# Changing a minibinder against a phage tail tube assembly chaperone

The starting design is a 67-residue minibinder that rests its first and third helices against a helical surface of a Ligilactobacillus phage tail tube assembly chaperone.

Target: MSKFDAKALGIKKPIELNVTNKVVEEVTKANLSIAKSYDLTDKTDDEIMKEVLEANKAQENLLKNVIGLSEKQIERINEEVSSFDLEMWIKEFTTAVFTVRSYGMTPLEVNEMETKEESKSHHTGK

Starting design: SIPKLSKEETRQLVSDALDIFNKQQITGKYDPEKIDILFDMLDIIEANDPSQKAMVNFIRVFLKKVQ

Structure prediction before any mutation:
Amino acid sequence: MSKFDAKALGIKKPIELNVTNKVVEEVTKANLSIAKSYDLTDKTDDEIMKEVLEANKAQENLLKNVIGLSEKQIERINEEVSSFDLEMWIKEFTTAVFTVRSYGMTPLEVNEMETKEESKSHHTGK
Amino acid sequence: SIPKLSKEETRQLVSDALDIFNKQQITGKYDPEKIDILFDMLDIIEANDPSQKAMVNFIRVFLKKVQ
């Protein structure tokens, strides 16, 4: 029962996190493309523009293929959510994907479990 | 000694920290130098935006386990 908040995208229903190889591939593609578009080193204007368009496409593919958003929902996001906010959400979603893959639970759930473990621990030096 | 950041600077630092962390998770390679940098970034983030505490603590816990 792993779910991820999508309110930053204007979506009230949390996203189910069923981490498959396809989900991992799509978040990887999106994050790689975003990072590439921010690296301006030794690039022409045309290369930069092409990489920005590729990053936008990779983000839309993630929203469509993994989140299951309709074209109309994606259009609204493109019109109403800043590129920074969308990218931030995708990075947070990526963290959640890899956490569920590693632990079977969300980052919040892992943090709550580890906080309880630390509270139970007693140091002899005290 | 922890710098005070604007709201926008703090949000950018969160973005940068997630980039570093997610790249390590994607590649499976945990570079000790990048881990040290990430711990410093997380300290600054938490001090400037306490609402990020859950994310910050999760990443700290994860990095300690992979060291």
């Amino acid at each position: 029962m792993s779910k991820f908040d999508a309110k930053a995208l204007g979506i009230k229903k949390p996203i189910e996190l069923n981490v498959t190889n396809k989900v991992v591939e799509e978040v990887t593609k999106a994050n790689l493309s975003i990072a590439k578009s921010y690296d301006l080193t030794d690039k022409t204007d045309d290369e930069i523009m092409k990489e920005v368009l590729e990053a936008n496409k990779a983000q839309e593919n993630l929203l469509k293929n993994v989140i299951g958003l309709s074209e109309k929902q994606i259009e609204r996001i493109n019109e109403e959510v800043s590129s920074f906010d969308l990218e931030m959400w995708i990075k947070e979603f990526t963290t959640a994907v890899f956490t569920v893959r590693s632990y079977g639970m969300t980052p919040l759930e892992v943090n709550e479990m580890e906080t309880k473990e630390e509270s139970k621990s007693h140091h002899t030096g005290k | 000694s922890i710098p005070k950041l604007s709201k926008e600077e703090t949000r950018q630092l969160v973005s940068d920290a997630l980039d570093i962390f997610n790249k390590q998770q994607i590649t499976g390679k945990y570079d000790p130098e990048k881990i040290d940098i990430l711990f410093d970034m997380l300290d600054i983030i938490e001090a400037n935006d306490p609402s990020q505490k859950a994310m910050v603590n999760f990443i700290r816990v994860f990095l300690k386990k992979v060291q």

None of these binders has been made or tested; all structures and binding effects are computed. Each round changes the current lead, the best binder so far.

## 1. What do Arg11Gln and Leu18Gln do together?

In the binder's first helix, Arg11 lies against target Phe84 and forms a salt bridge with Asp85, while Leu18 meets target Lys91 and Glu92. Computed binding goes down sharply, and the variant has no reliable placement. Losing a charge pair and a hydrophobic contact could both contribute.

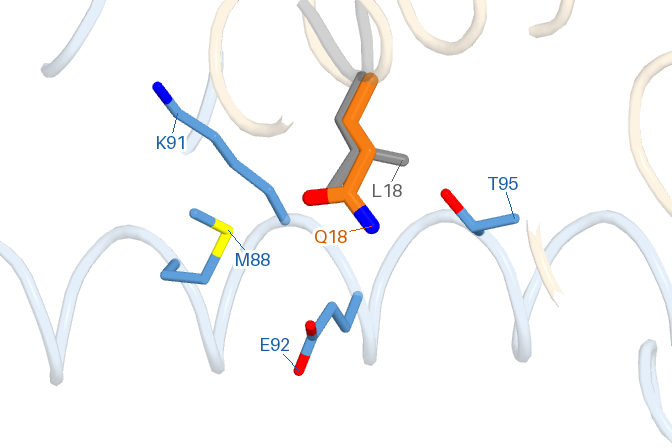
Leu18Gln overlaid on the earlier pose, with the old side chain gray, the new one orange, and target Met88, Lys91, Glu92 and Thr95 blue. Dashes in these pictures mark polar contacts in a single prediction; only those that persist from model to model count as bonds in the text.

## 2. How does Gln12Asp fare?

Binder Gln12, also in the first helix, only grazes target Phe84. The variant is predicted to bind far worse. Aspartate grazes the same ring, so the contacts do not explain the drop. Repulsion from acidic target residues such as Asp85 is one possibility.

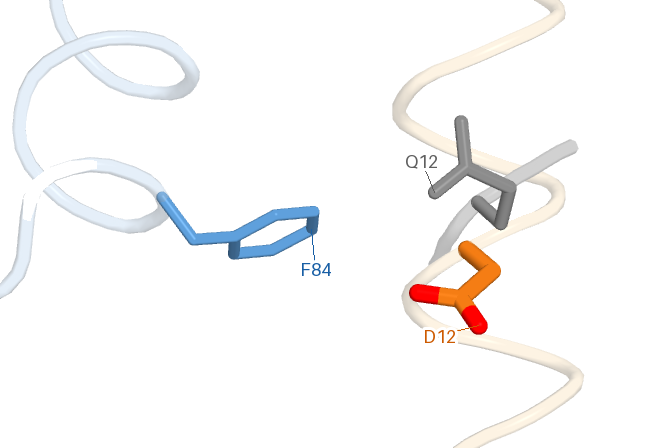
Gln12Asp beside target Phe84.

## 3. What follows from Asn22Ser?

Binder Asn22 hydrogen bonds to target Thr95 and the backbone of Lys91, and rests against Thr94. The change is expected to reduce affinity greatly. Serine just brushes target Asn31 and Thr94, although binder Ile26 gains contact with Asn31. Serine is probably too short to supply asparagine's hydrogen bonds.

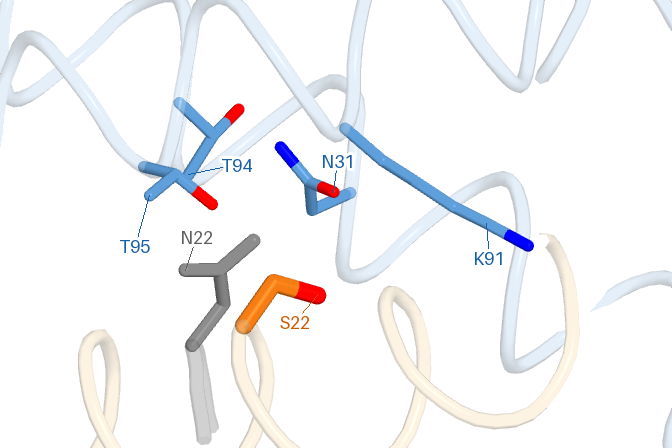
Asn22Ser with target Asn31, Lys91, Thr94 and Thr95.

## 4. What happens with Asn57Leu?

In the binder's third helix, Asn57 lightly touches target Asn111. This variant scores far below the current lead, and its position on the target is uncertain. So faint a contact hardly explains the loss, though leucine may be a poor neighbor for an amide because its side chain cannot hydrogen bond.

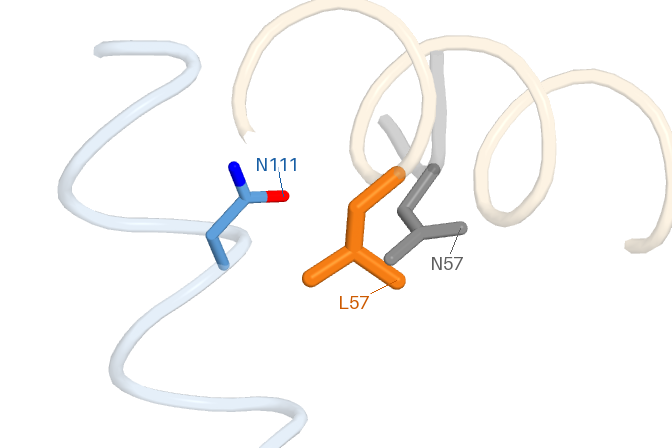
Asn57Leu near target Asn111.

## 5. How do Ile26Arg and Phe58Glu affect the design?

Binder Ile26 sits against target Thr28 and Phe98, while binder Phe58 spans target Thr95, Thr99, Pro107 and Val110. Computed binding falls steeply, with no dependable bound arrangement. Burying charges where hydrophobic groups sat is likely costly, but either change could be responsible.

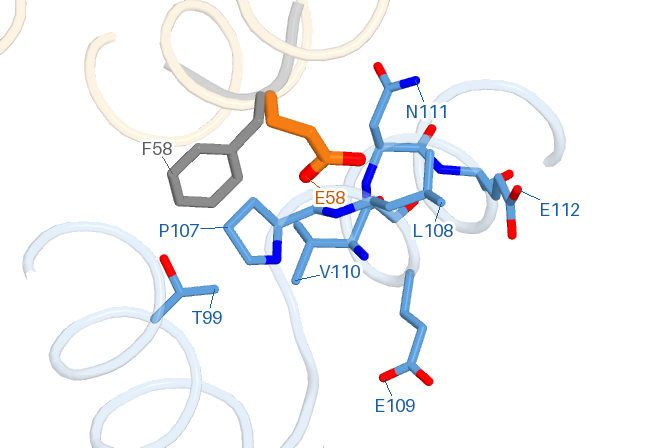
Phe58Glu overlaid on the earlier pose, near target Thr99, Pro107, Val110 and Asn111.

## 6. What comes of Gln25Phe with Phe58Thr?

Binder Gln25, in the first helix, contacts target Phe98, and binder Phe58, in the third, covers target Thr95, Thr99, Pro107 and Val110. The pair is predicted to bind better, and both changes enter the current lead.

Phe25 stays against target Phe98, while Thr58 keeps target Pro107 and Val110 and adds a hydrogen bond to the Pro107 backbone. Binder Ile26 now reaches target Leu32, and binder Phe62 reaches target Thr99. More hydrophobic packing, the hydrogen bond or a closer fit could each help, so neither change can take sole credit.

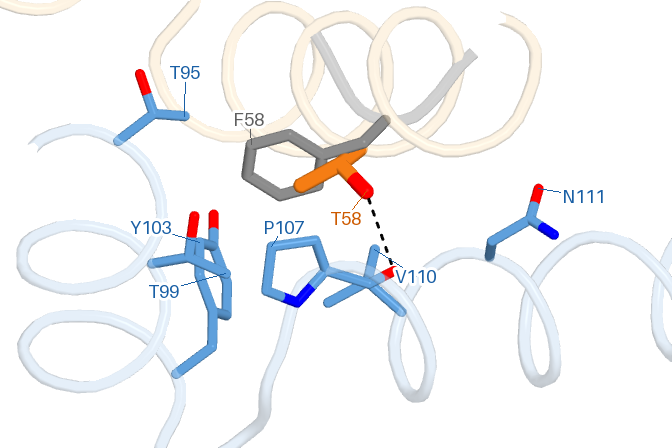
Phe58Thr among target Thr95, Thr99, Pro107 and Val110.

## 7. What does Ala54Val do?

Ala54, in the binder's third helix, scarcely reaches target Asn111. The change is expected to enhance affinity and is carried forward. Valine nestles against target Pro107, Leu108 and Asn111, suggesting that its extra methyl groups fill space alanine leaves empty. Binder Asn22 also gains contact with target Phe98, and binder Thr58 with target Thr99.

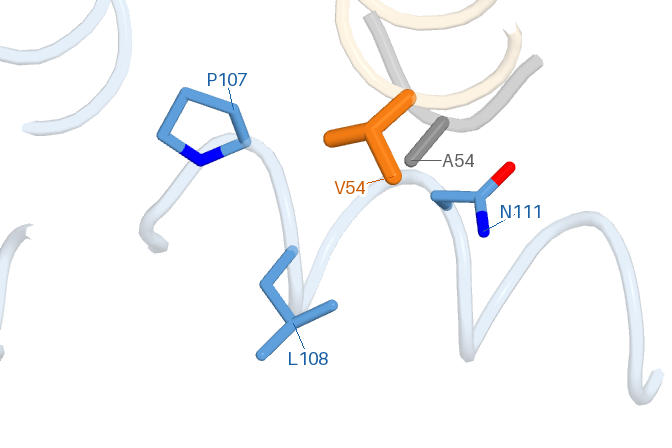
Ala54Val with target Pro107, Leu108 and Asn111.

## 8. How do Val54Glu and Phe62Val fare?

Binder Val54 touches target Pro107, Leu108 and Asn111, and binder Phe62 lies across target Thr99, Ser102 and Tyr103. The variant scores below the current lead. Glu54 retains only Asn111, adding a backbone hydrogen bond, and Val62 loses Ser102. Thinner packing along the third helix seems to outweigh new contacts along the first.

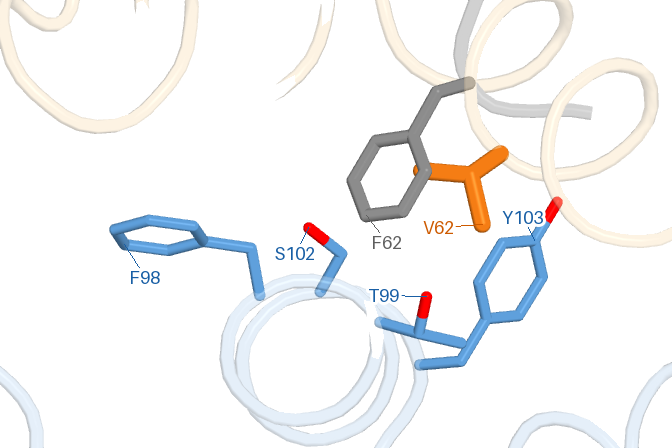
Phe62Val with target Phe98, Thr99, Ser102 and Tyr103.

## 9. What is the effect of Phe25Met?

Binder Phe25 leans on the ring of target Phe98. Computed binding stays about level, so the current lead keeps phenylalanine. Methionine meets the same ring, though binder Asn22 loses touch with it. A flexible hydrophobic chain apparently serves about as well as an aromatic one.

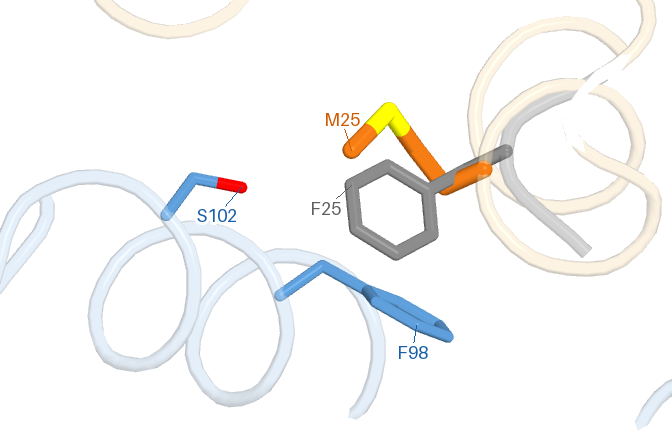
Phe25Met beside target Phe98 and Ser102.

## 10. What about Phe25Leu?

The same binder residue, with its contact to target Phe98, now becomes leucine. Predicted affinity is essentially unchanged, and the current lead stands. Leucine preserves the contact, while binder Ile26 picks up target Asn31 and binder Asn22 parts from target Phe98. Hydrophobic character seems to count for more here than exact shape.

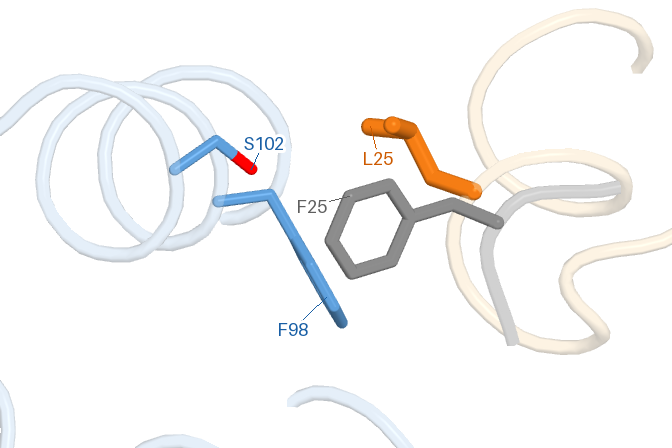
Phe25Leu beside target Phe98 and Ser102.

## 11. What happens when Val54Glu accompanies Lys65Arg?

Binder Val54 fits against target Pro107, Leu108 and Asn111, and binder Lys65, late in the third helix, rests on target Tyr103. The pair is predicted to bind far worse and cannot be placed with confidence. Both variants carrying Glu54 lose ground, hinting that charge suits this largely nonpolar patch poorly, although neither isolates that change.

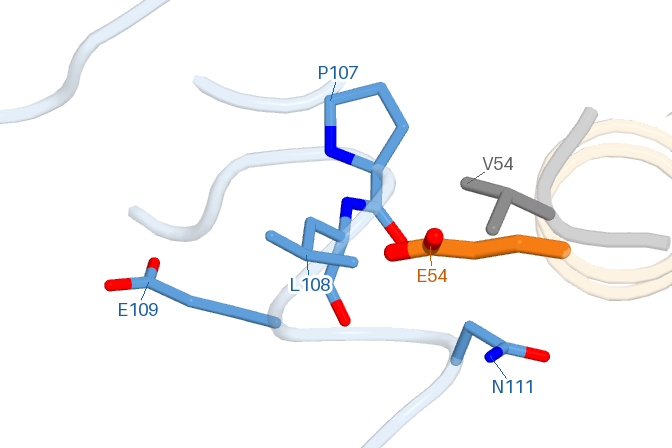
Val54Glu overlaid on the earlier pose, near target Pro107, Leu108, Glu109 and Asn111.

## 12. How does Phe21Leu affect the design?

Phe21, in the binder's first helix, presses against target Thr95. The change is expected to reduce affinity. Leucine only skims Thr95, binder Asn22 loses target Phe98, and binder Phe62 loses target Thr99 and Ser102. Binder Phe25 and Thr58 pick up target Thr95 and Val110, respectively, but the larger ring may seat both helices better.

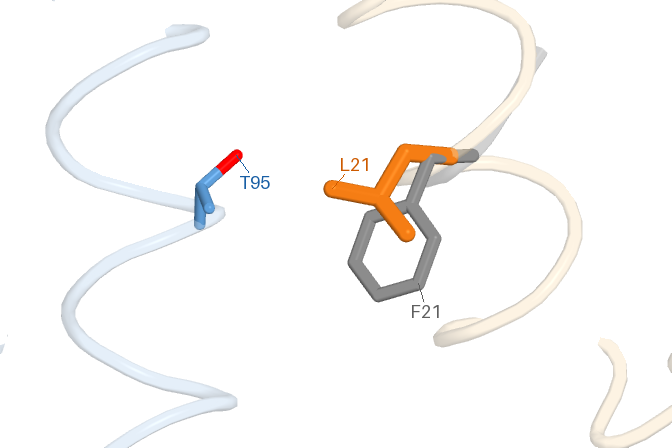
Phe21Leu next to target Thr95.

## 13. What do Phe25Leu and Ile26Asn do together?

Both binder residues contact target Phe98, and Ile26 also meets target Thr28 and Leu32. Computed binding goes down by a wide margin. Both new side chains still touch Phe98, and Asn26 hydrogen bonds to Thr28, but the Leu32 contact disappears. Since Phe25Leu alone makes little difference, Ile26Asn is the likely cause, with a polar bond failing to replace hydrophobic packing.

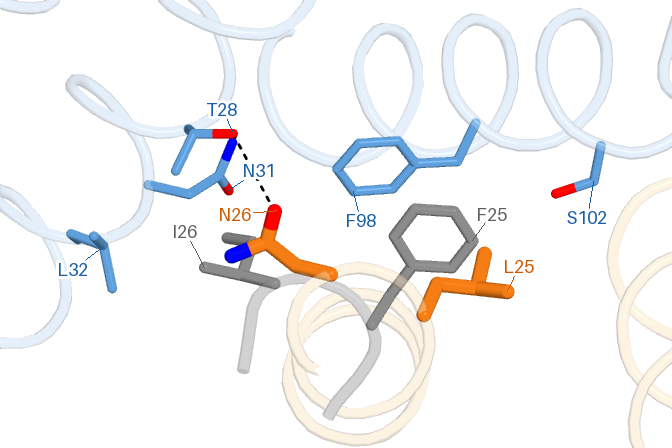
Ile26Asn and Phe25Leu with target Thr28, Asn31, Leu32, Phe98 and Ser102.

## 14. What follows from Gln12Lys with Asn22Glu?

Binder Gln12 brushes target Phe84. Binder Asn22 hydrogen bonds to target Thr95 and the Lys91 backbone, and touches Thr94 and Phe98. The variant is predicted to bind worse.

Lys12 remains peripheral. Glu22 keeps the bond to Thr95 but loses the backbone bond, and binder Phe21 slips off target Thr95. A plausible reason is that glutamate's charged side chain accepts hydrogen bonds but cannot donate one to a backbone carbonyl. Lys12 may also contribute.

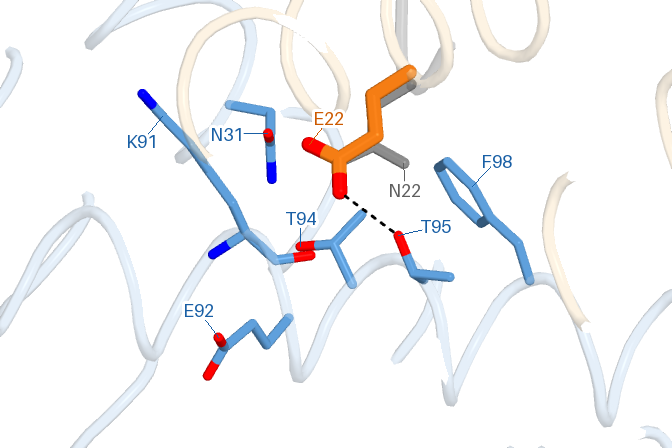
Asn22Glu among target Lys91, Thr94, Thr95 and Phe98.

## 15. How do Phe25Ser and Ile26Phe fare?

Binder Phe25 and Ile26 share target Phe98, with Ile26 extending to target Thr28 and Leu32. This variant scores far below the current lead. Ser25 still meets Phe98, but Phe26 keeps only Thr28, and binder Phe62 loses target Thr99. Serine offers little nonpolar surface, and a rigid ring may fit poorly in isoleucine's place.

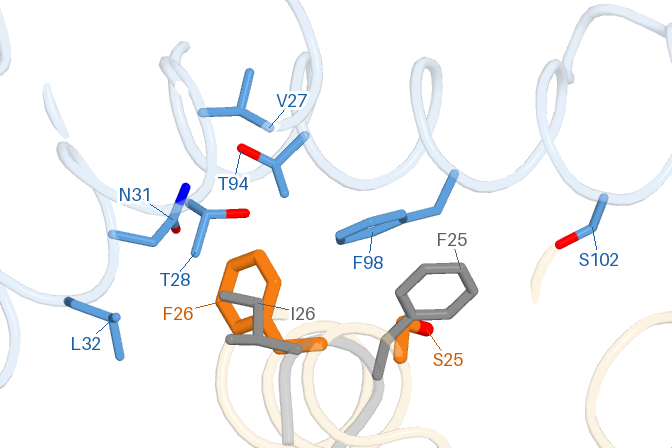
Ile26Phe and Phe25Ser near target Thr28, Leu32 and Phe98.

## 16. What comes of Ser15Glu with Val61Met?

Binder Ser15 sits against target Phe84 and Met88 and hydrogen bonds to Lys91, while binder Val61 contacts target Val110 and Glu114. Together the changes are expected to reduce affinity substantially.

Glu15 forms a salt bridge with target Lys91, Met61 trades target Glu114 for Tyr103, and binder Thr58 loses its packing against target Pro107. One or both longer side chains may shift the binder enough to outweigh the new charge pair.

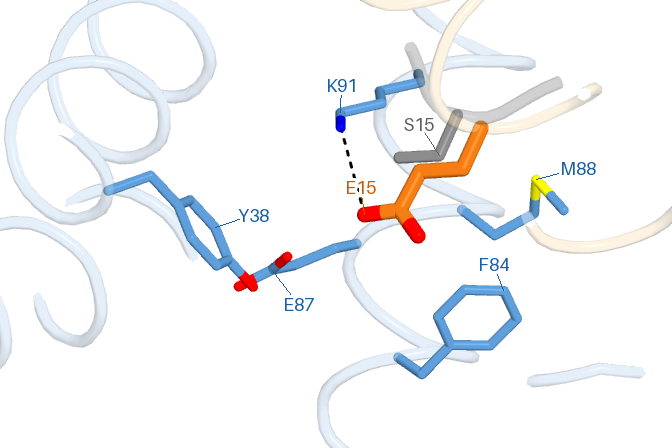
Ser15Glu with target Tyr38, Phe84, Glu87, Met88 and Lys91.

## 17. What is the effect of Asp19Ile plus Ile59Ser?

Binder Asp19 forms a salt bridge with target Lys91, whereas binder Ile59 hardly meets target Thr95. Computed binding drops a long way. Ile19 touches Lys91 without pairing with its charge, Ser59 has no lasting target contact, and binder Ser15 and Asn22 lose some packing. The missing salt bridge may be responsible, or serine may destabilize the third helix.

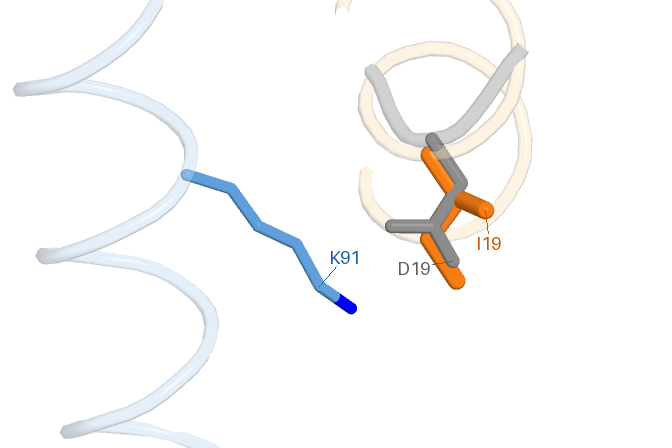
Asp19Ile beside target Lys91.

## 18. What does Phe62Asn do?

Binder Phe62 covers target Thr99, Ser102 and Tyr103. The variant scores about the same as the current lead and is not adopted. Asn62 hydrogen bonds to target Thr99, and binder Val61 gains a backbone hydrogen bond with target Tyr103. These polar contacts may offset the lost ring packing.

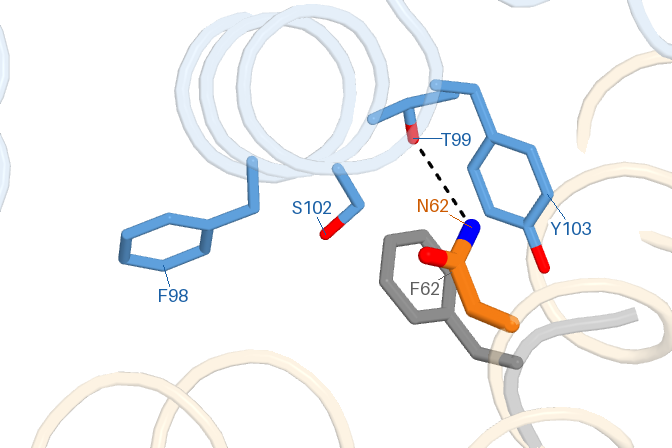
Phe62Asn with target Phe98, Thr99, Ser102 and Tyr103.

## What does this target want from a binder?

The best design is the lead from round 7, which carries Gln25Phe, Ala54Val and Phe58Thr. It is predicted to bind far better than the start, with a confidently modelled interface.

Final design: SIPKLSKEETRQLVSDALDIFNKQFITGKYDPEKIDILFDMLDIIEANDPSQKVMVNTIRVFLKKVQ

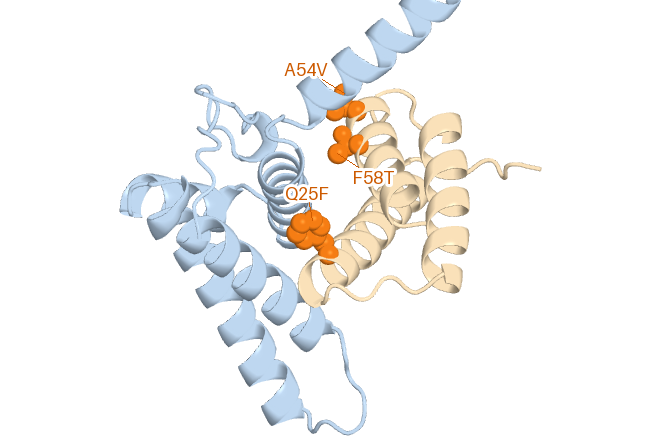
The final complex, with the target pale blue, the binder pale orange, and the side chains from Gln25Phe, Ala54Val and Phe58Thr as orange spheres.

On the binder's first helix, the predictions favor Asn22 for hydrogen bonds to target Thr95 and the Lys91 backbone, with binder Phe21 alongside. Position 25 accepts phenylalanine, methionine or leucine against target Phe98, while Ile26 appears to suit target Thr28, Leu32 and Phe98. Keeping binder Arg11, Ser15, Leu18 and Asp19, including the salt bridges to target Asp85 and Lys91, is also favored, though only paired changes support this.

On the third helix, they favor a compact hydrophobic Val54 against target Pro107 and Leu108, and Asn57, which hydrogen bonds to target Asn111 in the final design. Binder Thr58, introduced together with Phe25, supplies a hydrogen bond to the target backbone. Position 62 accommodates either phenylalanine's packing or asparagine's hydrogen bonding.

The predictions argue against aspartate at binder position 12, serine at 22, and leucine at 21 or 57. With less certainty, they also disfavor glutamate at 54 or 58 and polar or aromatic replacements at 26. A new salt bridge or hydrogen bond is no guarantee of better predicted binding when existing packing is lost along the way.